User: The target is a YjgF-like protein: MSEIKKVSTANACPPAGPYSQAIIAGPSIFVSGQIPADTKGNLIEGSIADKTKMCCENIKGILTEAGVGLDRVVKVNVFLDDMAHFAEMNGVFEQYFSHKPARSCVAVKQLPKGVPVEIECIAYNGTSAKL

The starting nanobody, numbered sequentially along its chain, is: QVQLVESGGGLVQAGGSLRLSCAASGSISSFSSVGWYRQAPGKQRELVAVIFSSGSTFYADSVEGRSTISSDNAKNTVYLQLSSLKPEDTAVYYCNAKSLLDPLLQEMEEYWGQGTQVTVSS

Here is the predicted structure of the unmutated complex.
């Protein structure tokens, strides 16, 4: 009946507040910002590369539950605590998003729980025109 | 002008090991990352391993647990140790280096070596 559906999976970081892991709205899938936390909600320790990987794995788990792969991601927002982390984040990012979606990357004043990286995205599960 | 020269490739039996070397003409400490990619015939080039200027490393799933990337800044050389080699590891292996030119503009510069062939026989 409604074209709006909530996505929930145990294969990604559980929500820590009044939000869903993702929302399906018609052909579009809006994934909440993912921080470097495991499927139990615990922040991981490690490098910027490790933390970026965890954010991407959470997105992958959520999108898999929604029925699509990462190749359907069309827009990504990357939030860093410091642009000095850009190159290391970017090196991991390109392995998960090799199809080169639209992207914004910015440094912000603060991120949840003091994490150095958070990533959100929009995926498209509609029919693609071939040009 | 940055030049990257790979060495250490060759023919090896399955289950064997190789160490690949990537020698840079300049200081490797000036790069944001140095890594190894590979391309098998008819396949797309794929990451094998990368070491970042922070010292952090990232490995492709296909080689995790069977590879180690390391750097020797005094020799301006990055090494890739591959072990438990499989026929599917057969490829041309390329060294890649990236520099962050301007973090505010998100500008990166990229350099490639000529490649070294690794052939794993069964």
């Amino acid at each position: 009946m409604s074209e709006i559906k909530k996505v929930s999976t145990a294969n990604a970081c559980p929500p820590a507040g009044p939000y869903s892991q993702a929302i399906i709205a018609g052909p579009s899938i809006f994934v909440s910002g993912q921080i470097p936390a495991d499927t139990k909600g615990n922040l991981i320790e490690g490098s910027i590369a490790d933390k970026t990987k965890m954010c991407c794995e959470n997105i992958k788990g959520i999108l898999t539950e929604a029925g699509v792969g990462l190749d359907r991601v069309v827009k990504v927002n990357v939030f860093l605590d410091d642009m000095a982390h850009f190159a290391e984040m970017n090196g991991v990012f390109e392995q998960y998003f090799s199809h080169k979606p639209a992207r914004s990357c910015v440094a912000v004043k603060q991120l949840p729980k003091g994490v150095p990286v958070e990533i959100e995205c929009i995926a498209y599960n509609g029919t693609s025109a071939k040009l | 002008q940055v030049q990257l020269v790979e060495s250490g490739g060759g023919l090896v039996q399955a289950g064997g090991s190789l160490r690949l070397s990537c020698a840079a003409s300049g200081s490797i400490s000036s790069f944001s990352s140095v890594g190894w990619y590979r391309q098998a015939p008819g396949k797309q080039r794929e990451l094998v391993a990368v070491i970042f200027s922070s010292g952090s490393t990232f490995y492709a799933d296909s080689v995790e647990g069977r590879s180690t990337i390391s750097s020797d800044n005094a020799k301006n050389t990055v090494y890739l140790q591959l072990s438990s080699l499989k026929p599917e590891d057969t490829a041309v292996y390329y060294c890649n280096a990236k520099s962050l030119l301007d973090p505010l503009l998100q500008e990166m510069e990229e350099y490639w070596g000529q490649g070294t062939q690794v052939t794993v026989s069964s």

Reply: All structures and outcomes here come from computation, not from experiment.

User: True or false: the L100Y, P103A variant binds the target less tightly than the starting design does.

Reply: True, it is predicted to bind less tightly. In CDR3, Tyr100 keeps leucine's contacts with target Phe86 and Ala87 and adds a hydrogen bond to Asn90, while Ala103 touches target Phe86 as well as proline's partner, Met83. However, binder Gln106 loses Met83, and binder Met108 loses Phe86 and Ala87. Those losses may outweigh the gains, though neither mutation can be blamed alone.

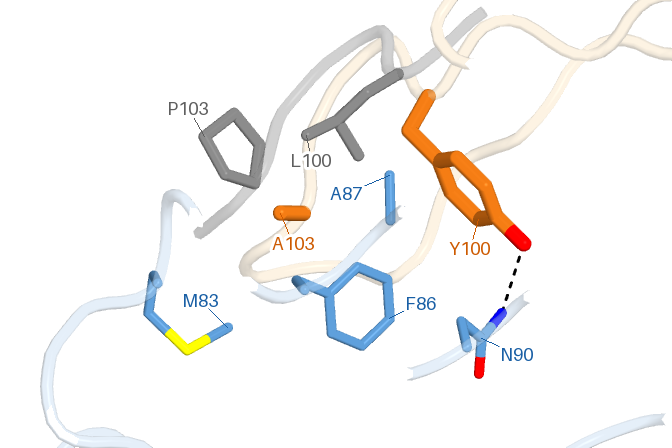
L100Y and P103A, with old side chains in gray, new ones in orange, and target Met83, Phe86, Ala87 and Asn90 in blue. Throughout, dashed lines are the polar contacts of just the one model drawn; the text follows the consensus of the predictions, so the two can differ.

User: Is S56T something I'd regret ordering, binding-wise?

Reply: Probably; predicted binding gets worse. Ser56 in CDR2 forms a hydrogen bond with target Glu88. Threonine instead rests against target Ser47 and Glu88 without that bond, so its extra methyl group may fit awkwardly here.

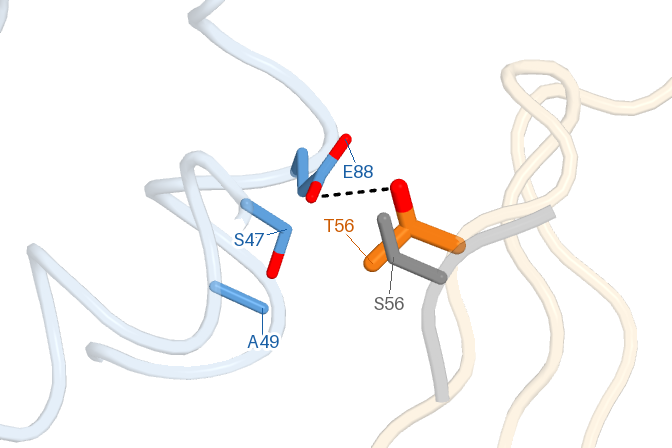
S56T beside target Ser47, Ala49 and Glu88.

User: Is binding to the target enhanced by the S32I variant?

Reply: No, it is predicted to be greatly diminished. Ser32 in CDR1 only grazes target Ala87, yet isoleucine leaves the nanobody without a reliable binding position. That faint contact explains little, though a larger, branched side chain might disturb the loop.

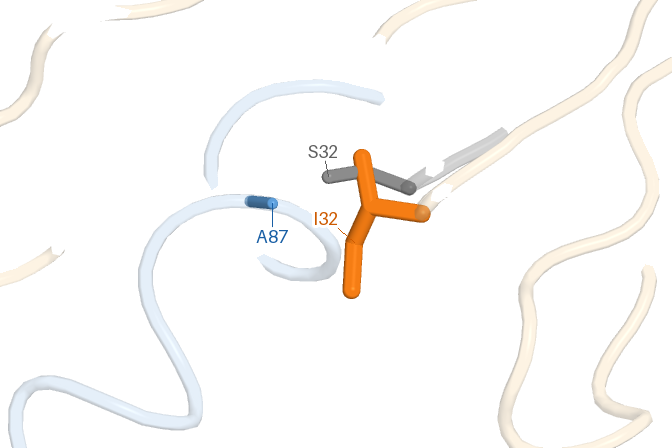
S32I beside target Ala87.

User: Does L100Y with L104A make this binder stickier to the target?

Reply: Yes, it is predicted to be stickier, and it becomes the best design so far. Tyr100 lies against target Phe86 and Ala87, as leucine does, and adds a hydrogen bond to Asn90. Position 104 in CDR3 has no lasting target contact as either leucine or alanine. Elsewhere, binder Glu64 gains a salt bridge with target Lys53. Binder Tyr37 loses its hydrogen bond to target Glu94, and binder Gln106 lets go of target Met83 and the Cys105 backbone. This variant alone cannot divide the credit between its mutations.

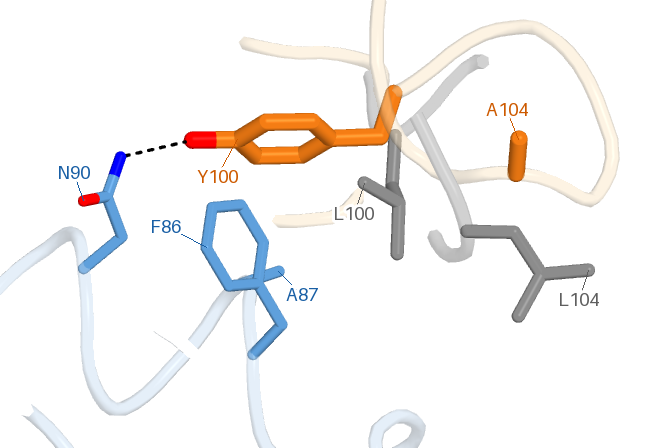
L100Y and L104A with target Phe86, Ala87 and Asn90.

User: True or false: the Y100N variant binds less tightly than the best design so far.

Reply: True, predicted binding is far weaker. Tyr100 covers target Phe86 and Ala87 while bonding to Asn90, but with asparagine no convincing complex emerges. Asparagine can form hydrogen bonds too, so what it lacks is probably the ring's reach and nonpolar surface.

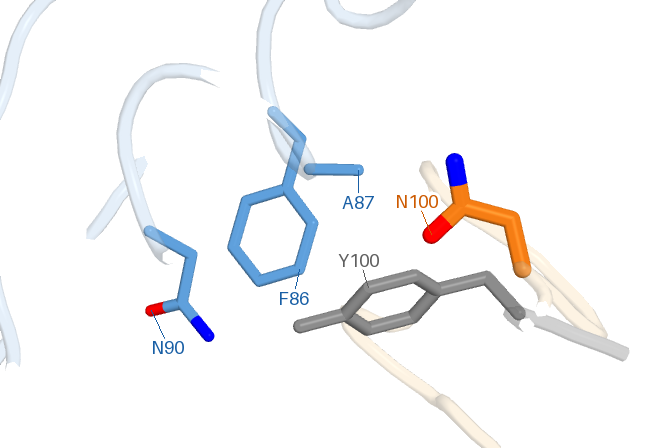
Y100N beside target Phe86, Ala87 and Asn90.

User: Would I regret ordering P103A on the best design so far?

Reply: No, it improves predicted binding and is carried forward. Pro103 has no stable target contact in this design, and alanine only brushes target Met83 and Phe86. Removing proline's rigid ring may let CDR3 settle better. This design differs from the first variant only by L104A, so position 104 appears to matter even without a steady contact of its own.

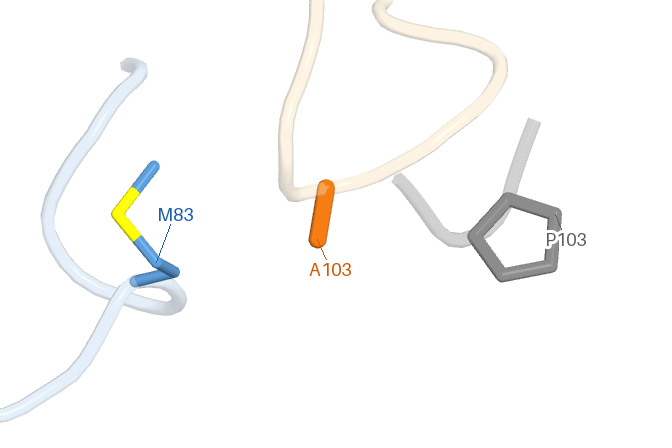
P103A near target Met83, with the old binder laid onto the new pose.

User: Is binding enhanced by the S56G variant?

Reply: Yes, computed binding is enhanced, and S56G joins L100Y, P103A and L104A. Glycine gives up serine's hydrogen bond to target Glu88 and just skims Ser47 and Glu88, while binder Leu105 gains contact with target Phe86. Threonine and glycine both lose that bond with opposite outcomes, which suggests that small size or backbone freedom matters more here.

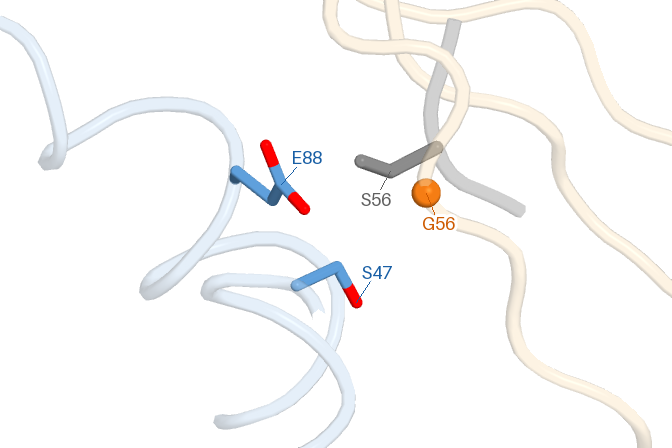
S56G beside target Ser47 and Glu88.

User: Does Y100N make this updated binder stickier?

Reply: No, it is predicted to be less sticky. Asn100 still meets target Ala87 but loses tyrosine's contact with Phe86 and its hydrogen bond to Asn90. Binder Leu105 also comes away from Phe86. In both backgrounds, the short amide seems a poor substitute for the ring.

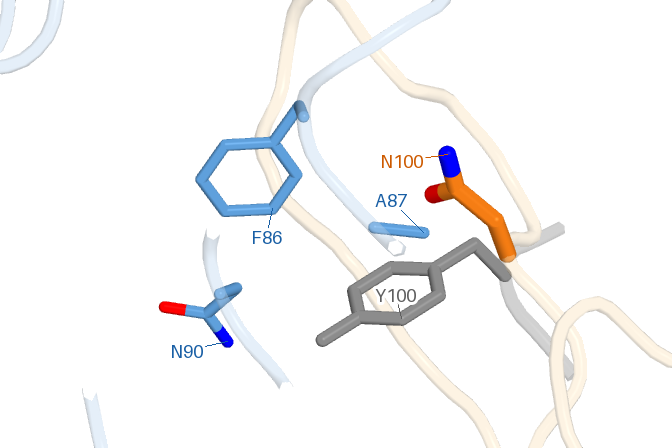
Y100N with target Phe86, Ala87 and Asn90.

User: True or false: the F52M variant binds less tightly than the best design so far.

Reply: True, it is expected to bind far less tightly. Phe52 in CDR2 nestles against target Ala49, Glu88, Gly91 and Val92, whereas methionine yields no dependable complex. The target's small alanine and glycine probably leave room for a flat ring, which a flexible chain fills poorly even though it is hydrophobic.

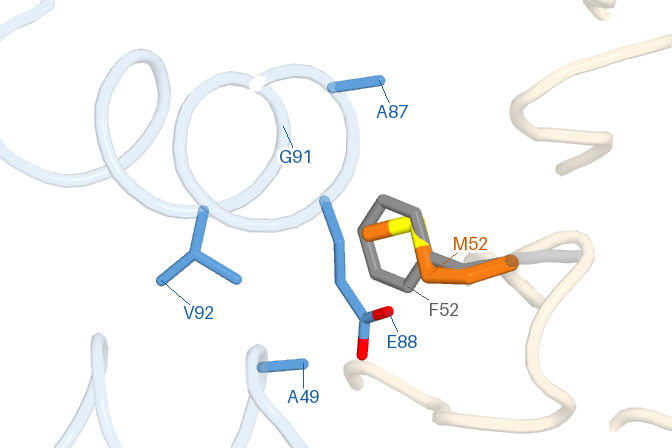
F52M laid onto the earlier design's pose, near target Ala49, Glu88, Gly91 and Val92.

User: Is K98Y something I'd regret ordering?

Reply: Probably; modelled binding gets much worse. Lys98 in CDR3 forms a salt bridge with target Glu94, which tyrosine hardly touches. The likely cost is leaving that negative charge without its positive partner.

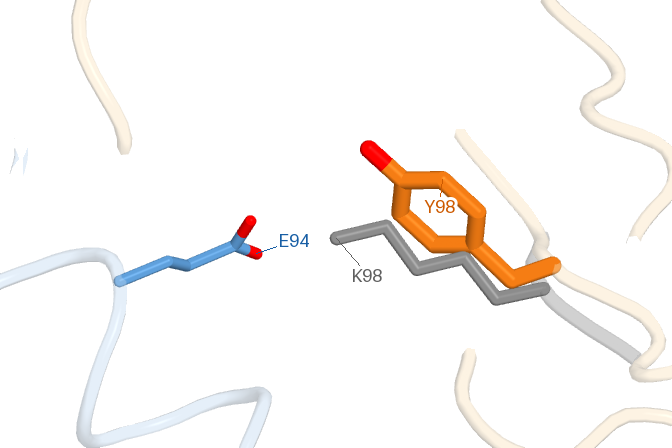
K98Y beside target Glu94.

User: Is binding enhanced by the F52L, F58Y variant?

Reply: No, predicted binding is sharply diminished, and the nanobody cannot be placed with confidence. Before the mutations, Phe52 covers the patch around target Gly91, and Phe58, also in CDR2, sits against target Lys53, Val92, Gln95 and Tyr96. Leucine removes one ring and tyrosine adds a hydroxyl to the other; either or both could be responsible.

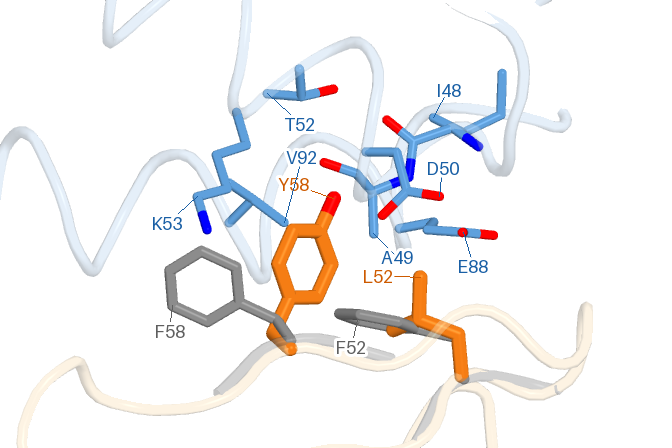
F52L and F58Y laid onto the earlier design's pose, near target Ala49, Asp50, Lys53, Glu88 and Val92.

User: Does F58L make this binder stickier to the target?

Reply: No, it is modelled as less sticky. Leucine retains phenylalanine's contacts with target Val92 and Gln95 but misses Lys53 and Tyr96. Binder Gln106 also replaces Leu105 against target Phe86. Leucine's nonpolar character seems to suit the site, but it spans only part of it.

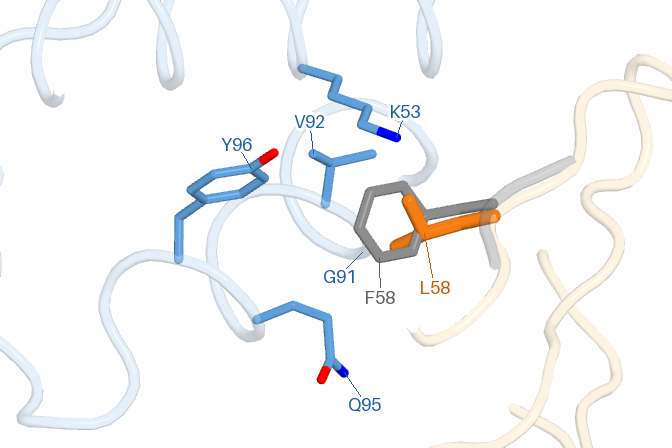
F58L beside target Lys53, Gly91, Val92, Gln95 and Tyr96.

User: True or false: the S54Y variant binds less tightly than the best design so far.

Reply: True, and the predicted loss is large. Ser54 in CDR2 forms a hydrogen bond with target Glu88, and with tyrosine there is no trustworthy bound arrangement. Tyrosine carries its hydroxyl much farther from the backbone, so it may overshoot the glutamate and crowd the interface.

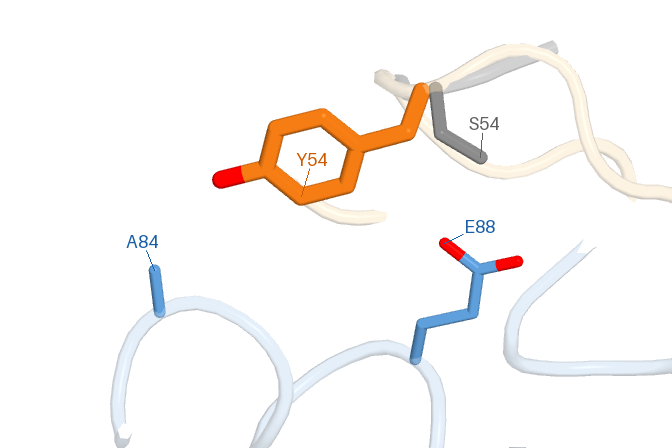
S54Y laid onto the earlier design's pose, near target Ala84 and Glu88.

User: Binding-wise, would I regret ordering F58T?

Reply: Probably; predicted binding falls steeply. Phe58 spans target Lys53, Val92, Gln95 and Tyr96, while the threonine variant finds no well-defined fit. A short, partly polar side chain presumably cannot cover that surface.

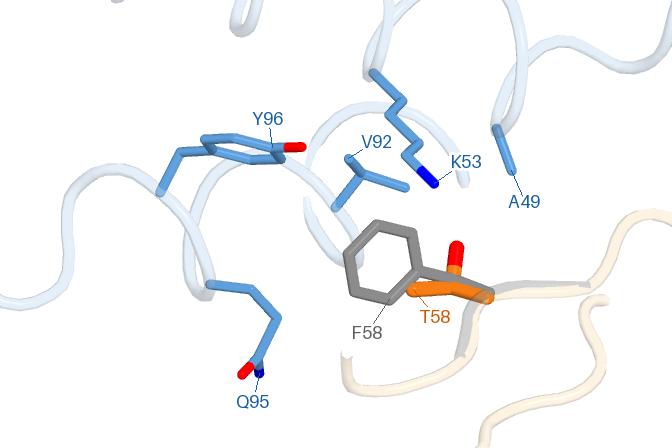
F58T laid onto the earlier design's pose, near target Lys53, Val92, Gln95 and Tyr96.

User: Is binding to the target enhanced by F52N?

Reply: No, it is expected to be heavily diminished. Replacing the ring that lies on target Ala49, Glu88, Gly91 and Val92 with a small amide leaves no credible complex. Since nonpolar methionine also fares badly, the ring's shape probably matters as well as its hydrophobicity.

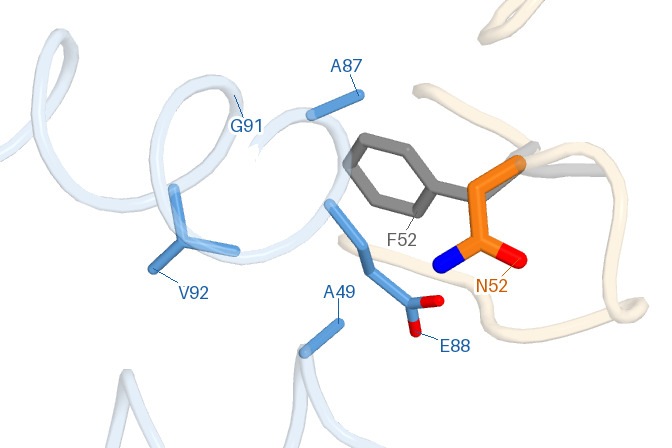
F52N laid onto the earlier design's pose, near target Ala49, Glu88, Gly91 and Val92.

User: Does F58I make this binder stickier?

Reply: No, it is predicted to be far less sticky. Isoleucine keeps target Val92 and picks up Gly91, but loses Lys53, Gln95 and Tyr96. Binder Phe52 also loses Val92, and binder Leu105 loses target Phe86. Isoleucine and threonine both branch next to the backbone and both fare worse than leucine, suggesting that this shape is especially unsuitable.

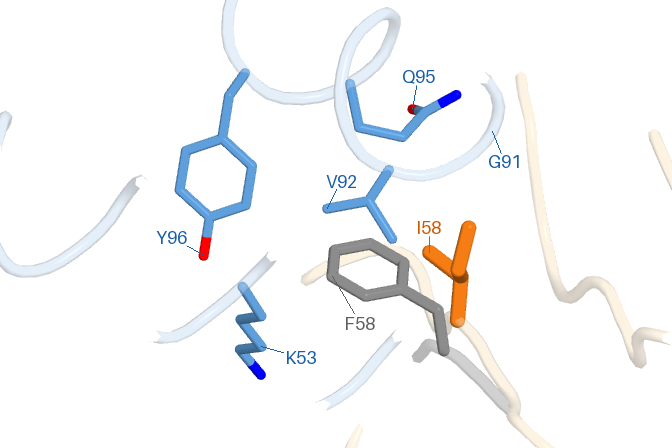
F58I beside target Lys53, Gly91, Val92, Gln95 and Tyr96.

User: Which design is best overall?

Reply: The one carrying S56G, L100Y, P103A and L104A. It is predicted to bind far better than the starting design, with a confidently modelled interface. Its sequence is: QVQLVESGGGLVQAGGSLRLSCAASGSISSFSSVGWYRQAPGKQRELVAVIFSSGGTFYADSVEGRSTISSDNAKNTVYLQLSSLKPEDTAVYYCNAKSYLDAALQEMEEYWGQGTQVTVSS

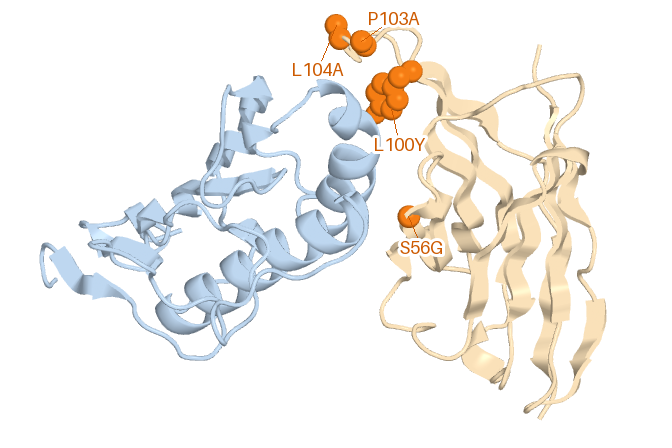
The final complex, with the target in pale blue, the binder in pale orange and side chains that differ from the start as orange spheres.

User: What does this target want from a binder?

Reply: The predictions favor aromatic rings against its helices: binder Phe52 over target Ala49, Glu88, Gly91 and Val92, binder Phe58 across target Lys53, Val92, Gln95 and Tyr96, and binder Tyr100 on target Phe86 and Ala87, with a hydrogen bond to Asn90. They also favor a small hydrogen-bond donor at binder position 54 for target Glu88, and a positive charge at 98 for target Glu94. Binder Glu64 pairs with target Lys53, and binder Leu47 and Leu105 rest on target Gln95 and Phe86 respectively, though no variant mutates those three positions.

Around this core, the predictions favor small binder residues: glycine at 56 and alanines together at 103 and 104. They argue against replacing the rings with non-aromatic side chains, trading Lys98 for tyrosine, or adding bulk at 32, 54 or 56.